Editing a minibinder against an archaeal YkgJ family protein

The target is a YkgJ family cysteine cluster protein from a Thermoprotei archaeon.

Target sequence: MTLTRRVWESCVLKYLKKDLFKDMFRCLKCAKCCYETEMILLKSDIARLKALGYDLNKVAIKVNNYYQLRNINGHCVFLDEKTKLCKIYEHRPLGCRLYPIVIDIEELKVTVDSECPAAYTVTVEDIIKNRDLILKVLNELREMNII

Starting binder sequence: QPRRRAPFRPVDRRGFTRREEADGATFYYDDDGRYSYDFSLIDVLRRGADDDDDSEEVRRILALLRRRLAQ

In silico complex, binder last:
């Protein structure tokens, strides 16, 4: 049995013990993912933010032909620095919902960002269970001509 | 040097100098035994494709991804 196989089995076992948290990893609320973000806003993200009453010009910046979440003082506009919580947690952009799962569109790979202190709780099974969300993100990126 | 957190861009693996391939994944290890890993995006989409209702969008995306890999 290789080291890789043992690590894989350990990650799966940890996830299986979290029945109530199957569909989301355990966020430690450290807010590290919200500093210096370059989160691309998909068309559905923009529509959802507008439906919540946000002014796109205040919460995003235009980069070439798409929008990104705006940073203020080095962190996401939606980060509440006092609580370390996202002001719109339940309505986060799809990329933020996948995080720490990351799609590398240049190498065509899916990975987990080790900068997240809870990244070790994410299993390969979690990635596969998020297939539909990944597919939705890819389809929107295709429609936006990013891929 | 600020670290960039872009979920649709390459993950920084400086310090992860060992690698191993197993079961369609590439595993990266640092000197402290921490790990990171990749799966092929194509394989993720195929392993979850048990529902025929998704087949047209999946086929379209898979065709796009396969075309990019051939380049």
């Amino acid at each position: 049995m290789t080291l890789t196989r043992r690590v894989w089995e350990s990650c799966v076992l940890k996830y299986l013990k979290k029945d109530l948290f199957k569909d989301m990893f355990r966020c430690l609320k450290c807010a590290k993912c919200c500093y210096e973000t370059e989160m691309i806003l998909l068309k559905s993200d923009i529509a959802r933010l507008k439906a919540l009453g946000y002014d796109l010009n205040k919460v995003a910046i235009k980069v070439n032909n798409y929008y990104q979440l705006r940073n203020i003082n080095g962190h996401c506009v939606f980060l509440d620095e006092k609580t370390k919580l996202c002001k719109i947690y339940e309505h986060r952009p799809l990329g933020c919902r996948l995080y720490p799962i990351v799609i590398d569109i240049e190498e065509l790979k899916v990975t987990v960002d080790s900068e997240c202190p809870a990244a070790y709780t994410v299993t390969v099974e979690d990635i596969i269970k998020n297939r539909d969300l990944i597919l939705k993100v890819l389809n929107e990126l295709r429609e936006m001509n990013i891929i | 040097q600020p670290r960039r957190r872009a979920p649709f861009r390459p993950v920084d693996r400086r310090g992860f100098t060992r690698r191993e391939e197993a079961d369609g994944a590439t595993f990266y290890y640092d000197d402290d035994g921490r790990y990171s890993y990749d799966f092929s995006l194509i394989d993720v989409l195929r392993r979850g494709a048990d529902d025929d209702d998704d087949s047209e969008e999946v086929r379209r995306i898979l065709a796009l991804l396969r075309r990019r890999l051939a380049q």

Nobody has measured binding here; every structure and outcome we discuss is a computed prediction.

1. Glu20Asp and Ile61Thr together appear to have no effect on predicted binding, so the starting design remains our reference, the best design so far. Binder position 20, on the first strand, makes no lasting contact with either side chain. On the second helix, Ile61 lies against the target's Leu135, Leu138, Asn139 and Arg142. The smaller threonine keeps only the leucines, which suggests that reaching the others is dispensable.

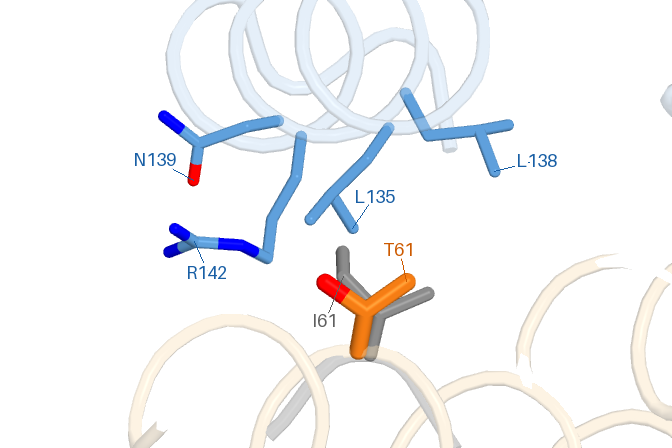
Ile61Thr beside target Leu135, Leu138, Asn139 and Arg142, with the old side chain in gray, the new one in orange and target residues in blue. Throughout, dashed lines are the polar contacts of just the one model drawn; the text goes by what most predictions agree on, which may be fewer bonds.

2. With Leu64Phe, the mutant is predicted to bind the target more tightly, and it becomes the reference. On the binder's second helix, leucine and phenylalanine both rest against target Arg142 and Ile147. Since the partners are unchanged, the likely explanation is fit: a broad ring can cover more of the isoleucine and the arginine side chain.

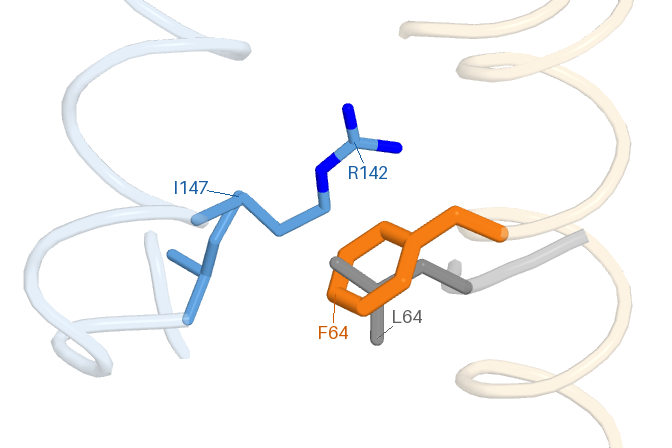
Leu64Phe beside target Arg142 and Ile147.

3. Phe39Met, applied to this reference, yields a tighter binder in the prediction, and we carry it forward. This residue on the binder's third strand keeps its backbone hydrogen bond to target Val110 and its contact with target Val124, and now also reaches target Ile128. Flexible methionine may follow this nonpolar surface better than a rigid ring. Elsewhere, binder Arg5 gains a salt bridge to target Glu115.

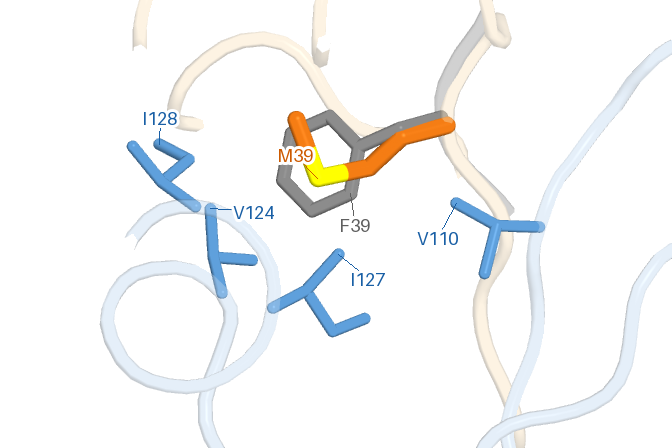
Phe39Met among target Val110, Val124, Ile127 and Ile128.

4. Arg9Ser appears to leave modelled binding about the same, and the reference stands. In the binder's opening loop, Arg9 touches target Val102, forms a salt bridge with target Asp113, and pairs its backbone with target Ile103 and Ile105. Serine retains only the backbone bond to Ile103. The salt bridge looks attractive, but seems to add little.

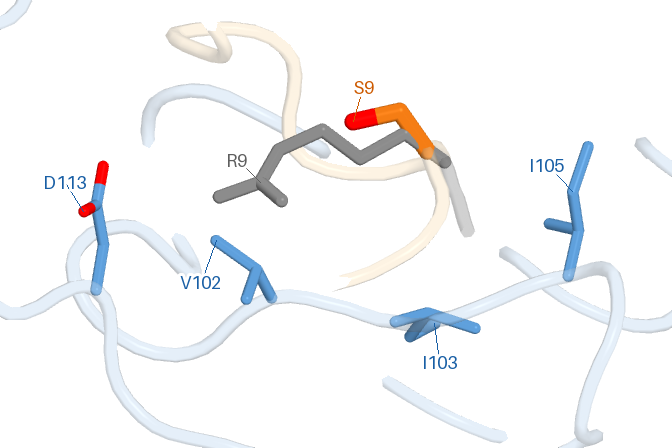
Arg9Ser with target Val102, Ile103, Ile105 and Asp113.

5. As for Arg9Asn combined with Arg47Met, this mutant is expected to bind more loosely, and we keep neither edit. Binder Asn9 holds none of the arginine's contacts, even the backbone bond that serine preserved. On the binder's first helix, Met47 meets target Ile128 just as Arg47 does. A loosened loop could explain the result, but so could the lost charge at position 47, and we cannot separate the edits.

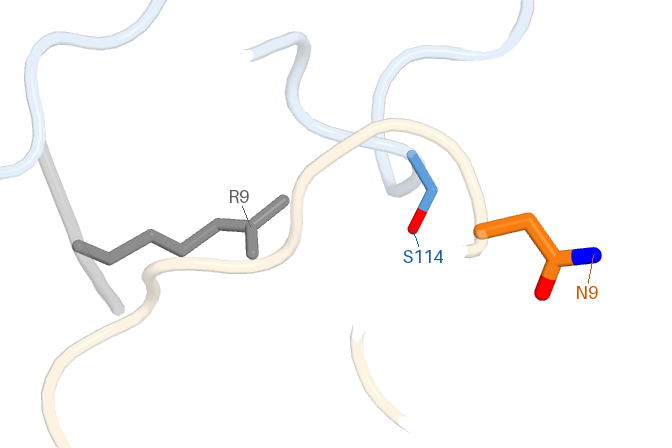
Arg9Asn near target Ser114, with the old binder superimposed on the new pose.

6. Arg4Gly yields a binder predicted to be equivalent to the reference, so Arg4 stays. This loop arginine lies against target Glu38 and forms a salt bridge with it, whereas glycine only grazes target Tyr35 and Glu36. Again a charge pair in the opening loop seems expendable, perhaps because water competes well for such groups.

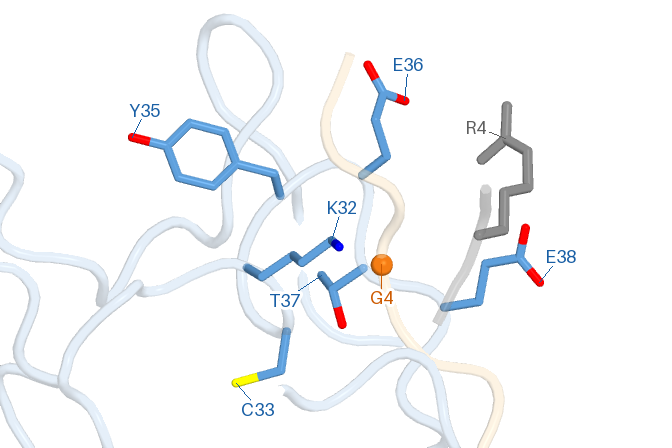
Arg4Gly beside the target stretch from Lys32 to Glu38.

7. Phe64Asp appears to impair predicted binding, and we keep the phenylalanine. The binder's aspartate still touches target Arg142 and even forms a salt bridge with it, but loses target Ile147. Taken with the earlier change from leucine, this suggests that nonpolar coverage matters more at this helix position than a complementary charge.

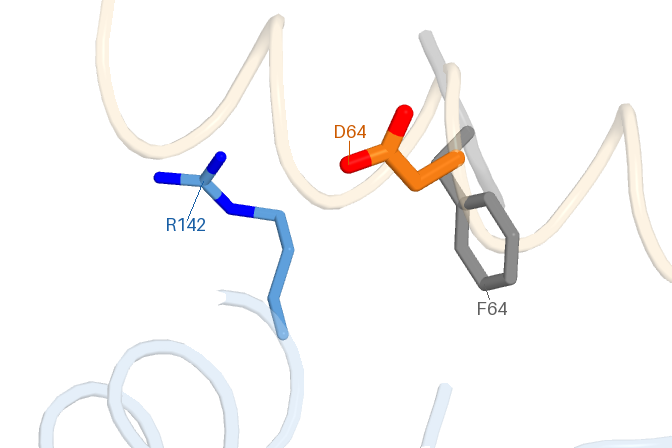
Phe64Asp beside target Arg142, with the old binder superimposed on the new pose.

8. With Ser36Thr and Tyr37Leu, the mutant is computed to bind more tightly, and both edits enter the reference. On the binder's third strand, Ser36 has no stable partner, while Thr36 hydrogen bonds to the backbone of target Val112. Binder Leu37 gives up the tyrosine's contact with target Val124 and its hydrogen bonds to the backbone of target Val122 and Thr123. It stays against target Val112 and Ile127, keeps the bond to target Thr111, and adds backbone pairing with Val112. Closer strand pairing is a plausible cause, although neither edit can take the credit alone.

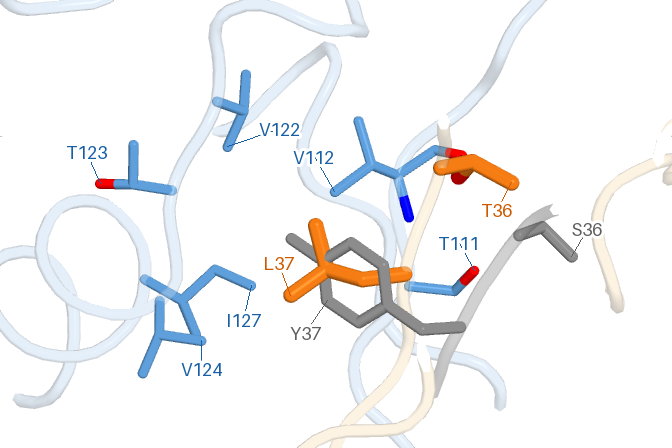
Ser36Thr and Tyr37Leu with target Thr111, Val112, Val122, Thr123, Val124 and Ile127.

9. Leu65Arg yields a far looser binder in the prediction, and we set it aside. From the binder's second helix, Leu65 presses against target Leu108, while arginine finds no lasting partner. The opening loop is affected too, with binder Phe8 losing its backbone bond to target Ile105. Putting a charge in place of this hydrophobic contact probably disturbs how the binder sits as a whole.

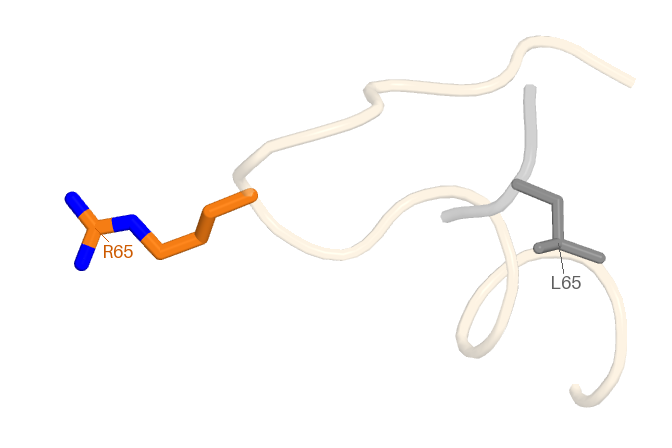
Leu65Arg, with the old binder superimposed on the new pose and no target residue near enough to draw.

10. Asp52Ala appears to make no difference to computed binding, and the reference is unchanged. The position lies in the loop between the binder's helices, where neither aspartate nor alanine holds on to the target. Removing the charge therefore has no direct contact to disrupt.

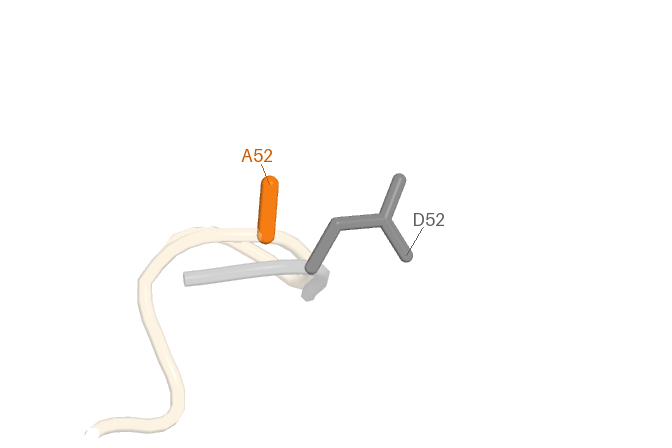
Asp52Ala, with no target residue near enough to draw.

11. As for Phe8Tyr, the mutant is predicted to bind much like the reference, so Phe8 stays. Either ring reaches from the binder's opening loop to target Ile40, Ile105, Val137 and Leu141, with the backbone bonded to Ile105. Tyrosine also touches target Ile103. This hydrophobic patch seems to tolerate the extra hydroxyl without rewarding it.

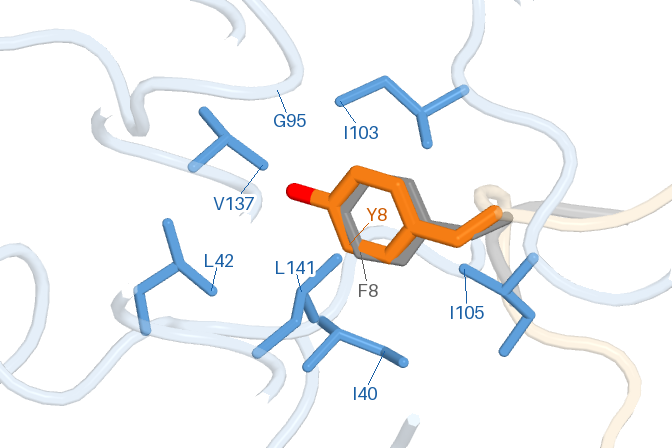
Phe8Tyr among target residues including Ile40, Ile103, Ile105, Val137 and Leu141.

12. Arg5His yields a binder with about the same expected affinity, and we do not keep it. In the current reference, binder Arg5 has no persistent contact. Histidine settles against target Cys33 and Tyr99 and pairs its backbone with target Glu38. These added loop contacts bring no clear gain, and the contacts alone do not tell us why.

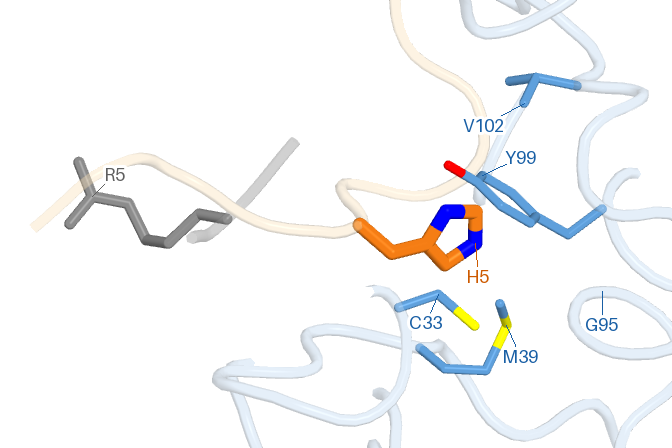
Arg5His with target Cys33, Met39, Gly95, Tyr99 and Val102, the old binder superimposed on the new pose.

13. Arg5His and Phe8Tyr, now combined, appear to leave predicted binding where it is, and neither is carried forward. Binder His5 this time touches target Lys32 and Cys33 and hydrogen bonds to the Lys32 backbone, while binder Tyr8 keeps the phenylalanine's partners. The histidine's shifting contacts suggest that this end of the loop has no strongly preferred seat.

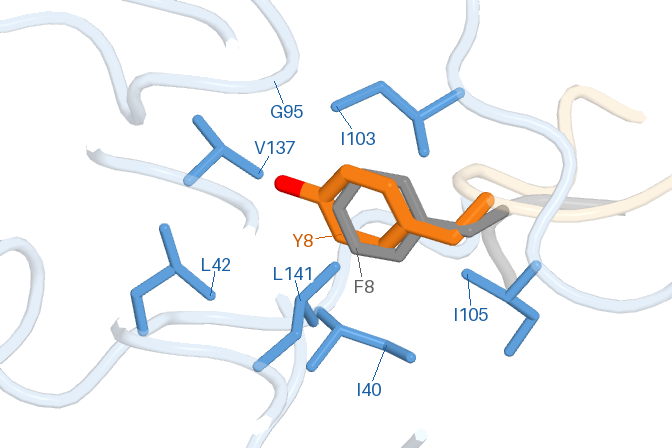
Phe8Tyr in the double mutant, among target residues including Ile40, Ile105, Val137 and Leu141.

14. With Ala6Arg, the mutant is modelled to bind just like the reference, which we retain. Both alanine and arginine at this binder loop position only brush target Glu38. An opposite charge nearby does not guarantee a salt bridge, and the one that binder Arg5 gains with target Asp113 brings no evident benefit.

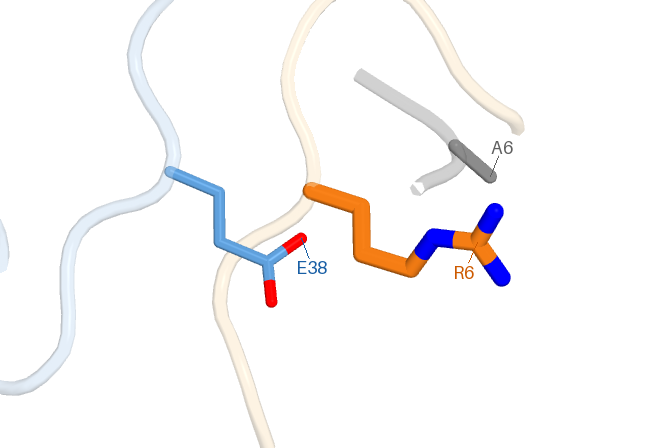
Ala6Arg near target Glu38, with the old binder superimposed on the new pose.

15. Ile61Met yields a binder computed to match the reference, so Ile61 stays. On the binder's second helix, methionine keeps target Leu135 and Leu138 and trades target Arg142 for Asn139. As with threonine, the leucine contacts survive, and changes around them seem to matter little.

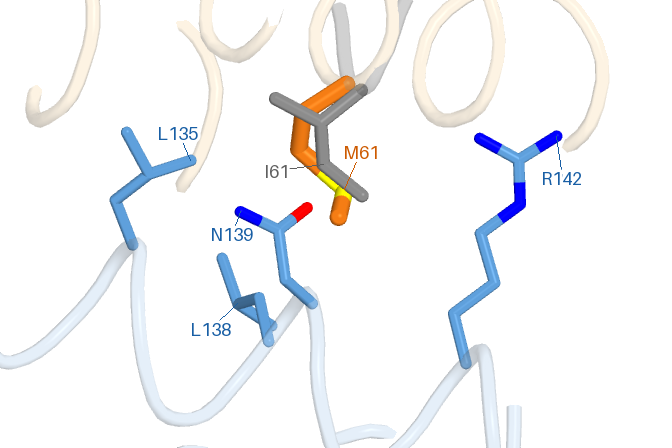
Ile61Met beside target Leu135, Leu138, Asn139 and Arg142.

16. Ile61Tyr appears to weaken predicted binding, and we discard it. The binder's tyrosine touches target Leu135, Leu138, Asn139 and Arg142 and hydrogen bonds to the Leu138 backbone, while binder Glu57 loses its packing against Asn139. The tyrosine's own contacts do not explain the decline. Since threonine and methionine are tolerated, we might infer that a bulky, rigid ring fits poorly between the binder's helix and the target's.

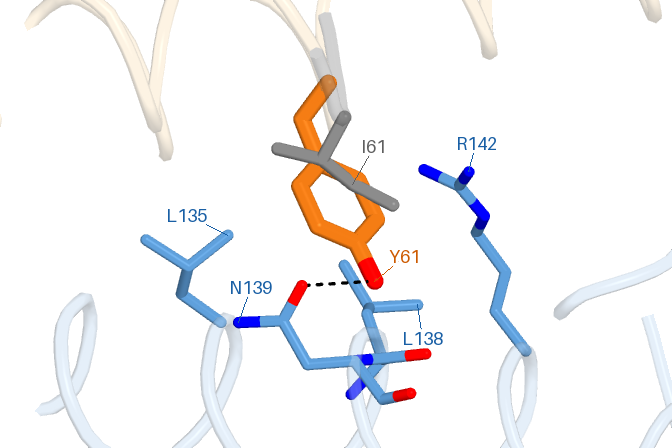
Ile61Tyr beside target Leu135, Leu138, Asn139 and Arg142.

The best design overall carries Ser36Thr, Tyr37Leu, Phe39Met and Leu64Phe. It is predicted to bind far better than the starting design, and its interface is modelled with confidence.

Final binder sequence: QPRRRAPFRPVDRRGFTRREEADGATFYYDDDGRYTLDMSLIDVLRRGADDDDDSEEVRRILAFLRRRLAQ

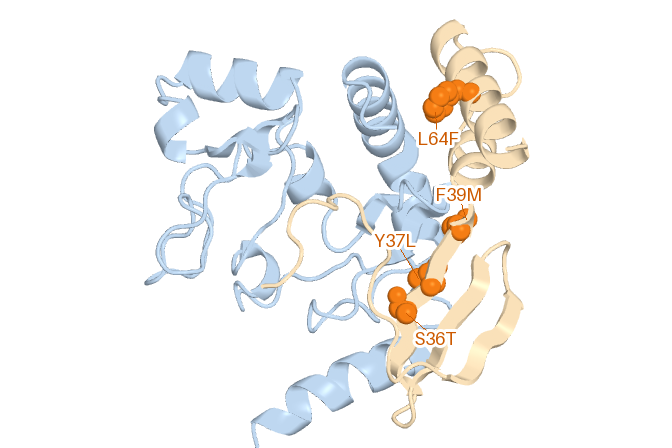
The whole final complex, with the target in pale blue, the binder in pale orange and the side chains that differ from the start as orange spheres.

So what does this target want from a binder? The predictions favor a strand that pairs its backbone with target Val110 and Val112. On that binder strand, they prefer Thr36 and Leu37, tested only together, and a flexible, nonpolar methionine at 39 facing the target's helix around Val124 and Ile127.

On the binder's second helix, they favor phenylalanine at 64 against target Arg142 and Ile147, leucine at 65 against target Leu108, and a moderately sized side chain at 61 against target Leu135 and Leu138. In the opening loop, either phenylalanine or tyrosine at 8 suits the hydrophobic patch around target Ile40 and Leu141. Binder Leu41, Val44 and Leu45 add further nonpolar contacts, though no edit tests them.

The predictions argue against aspartate at binder position 64, tyrosine at 61, the pairing of Asn9 with Met47 and, above all, arginine at 65. They give little reason to chase salt bridges in the opening loop, and point instead to backbone pairing and well-fitted hydrophobic side chains.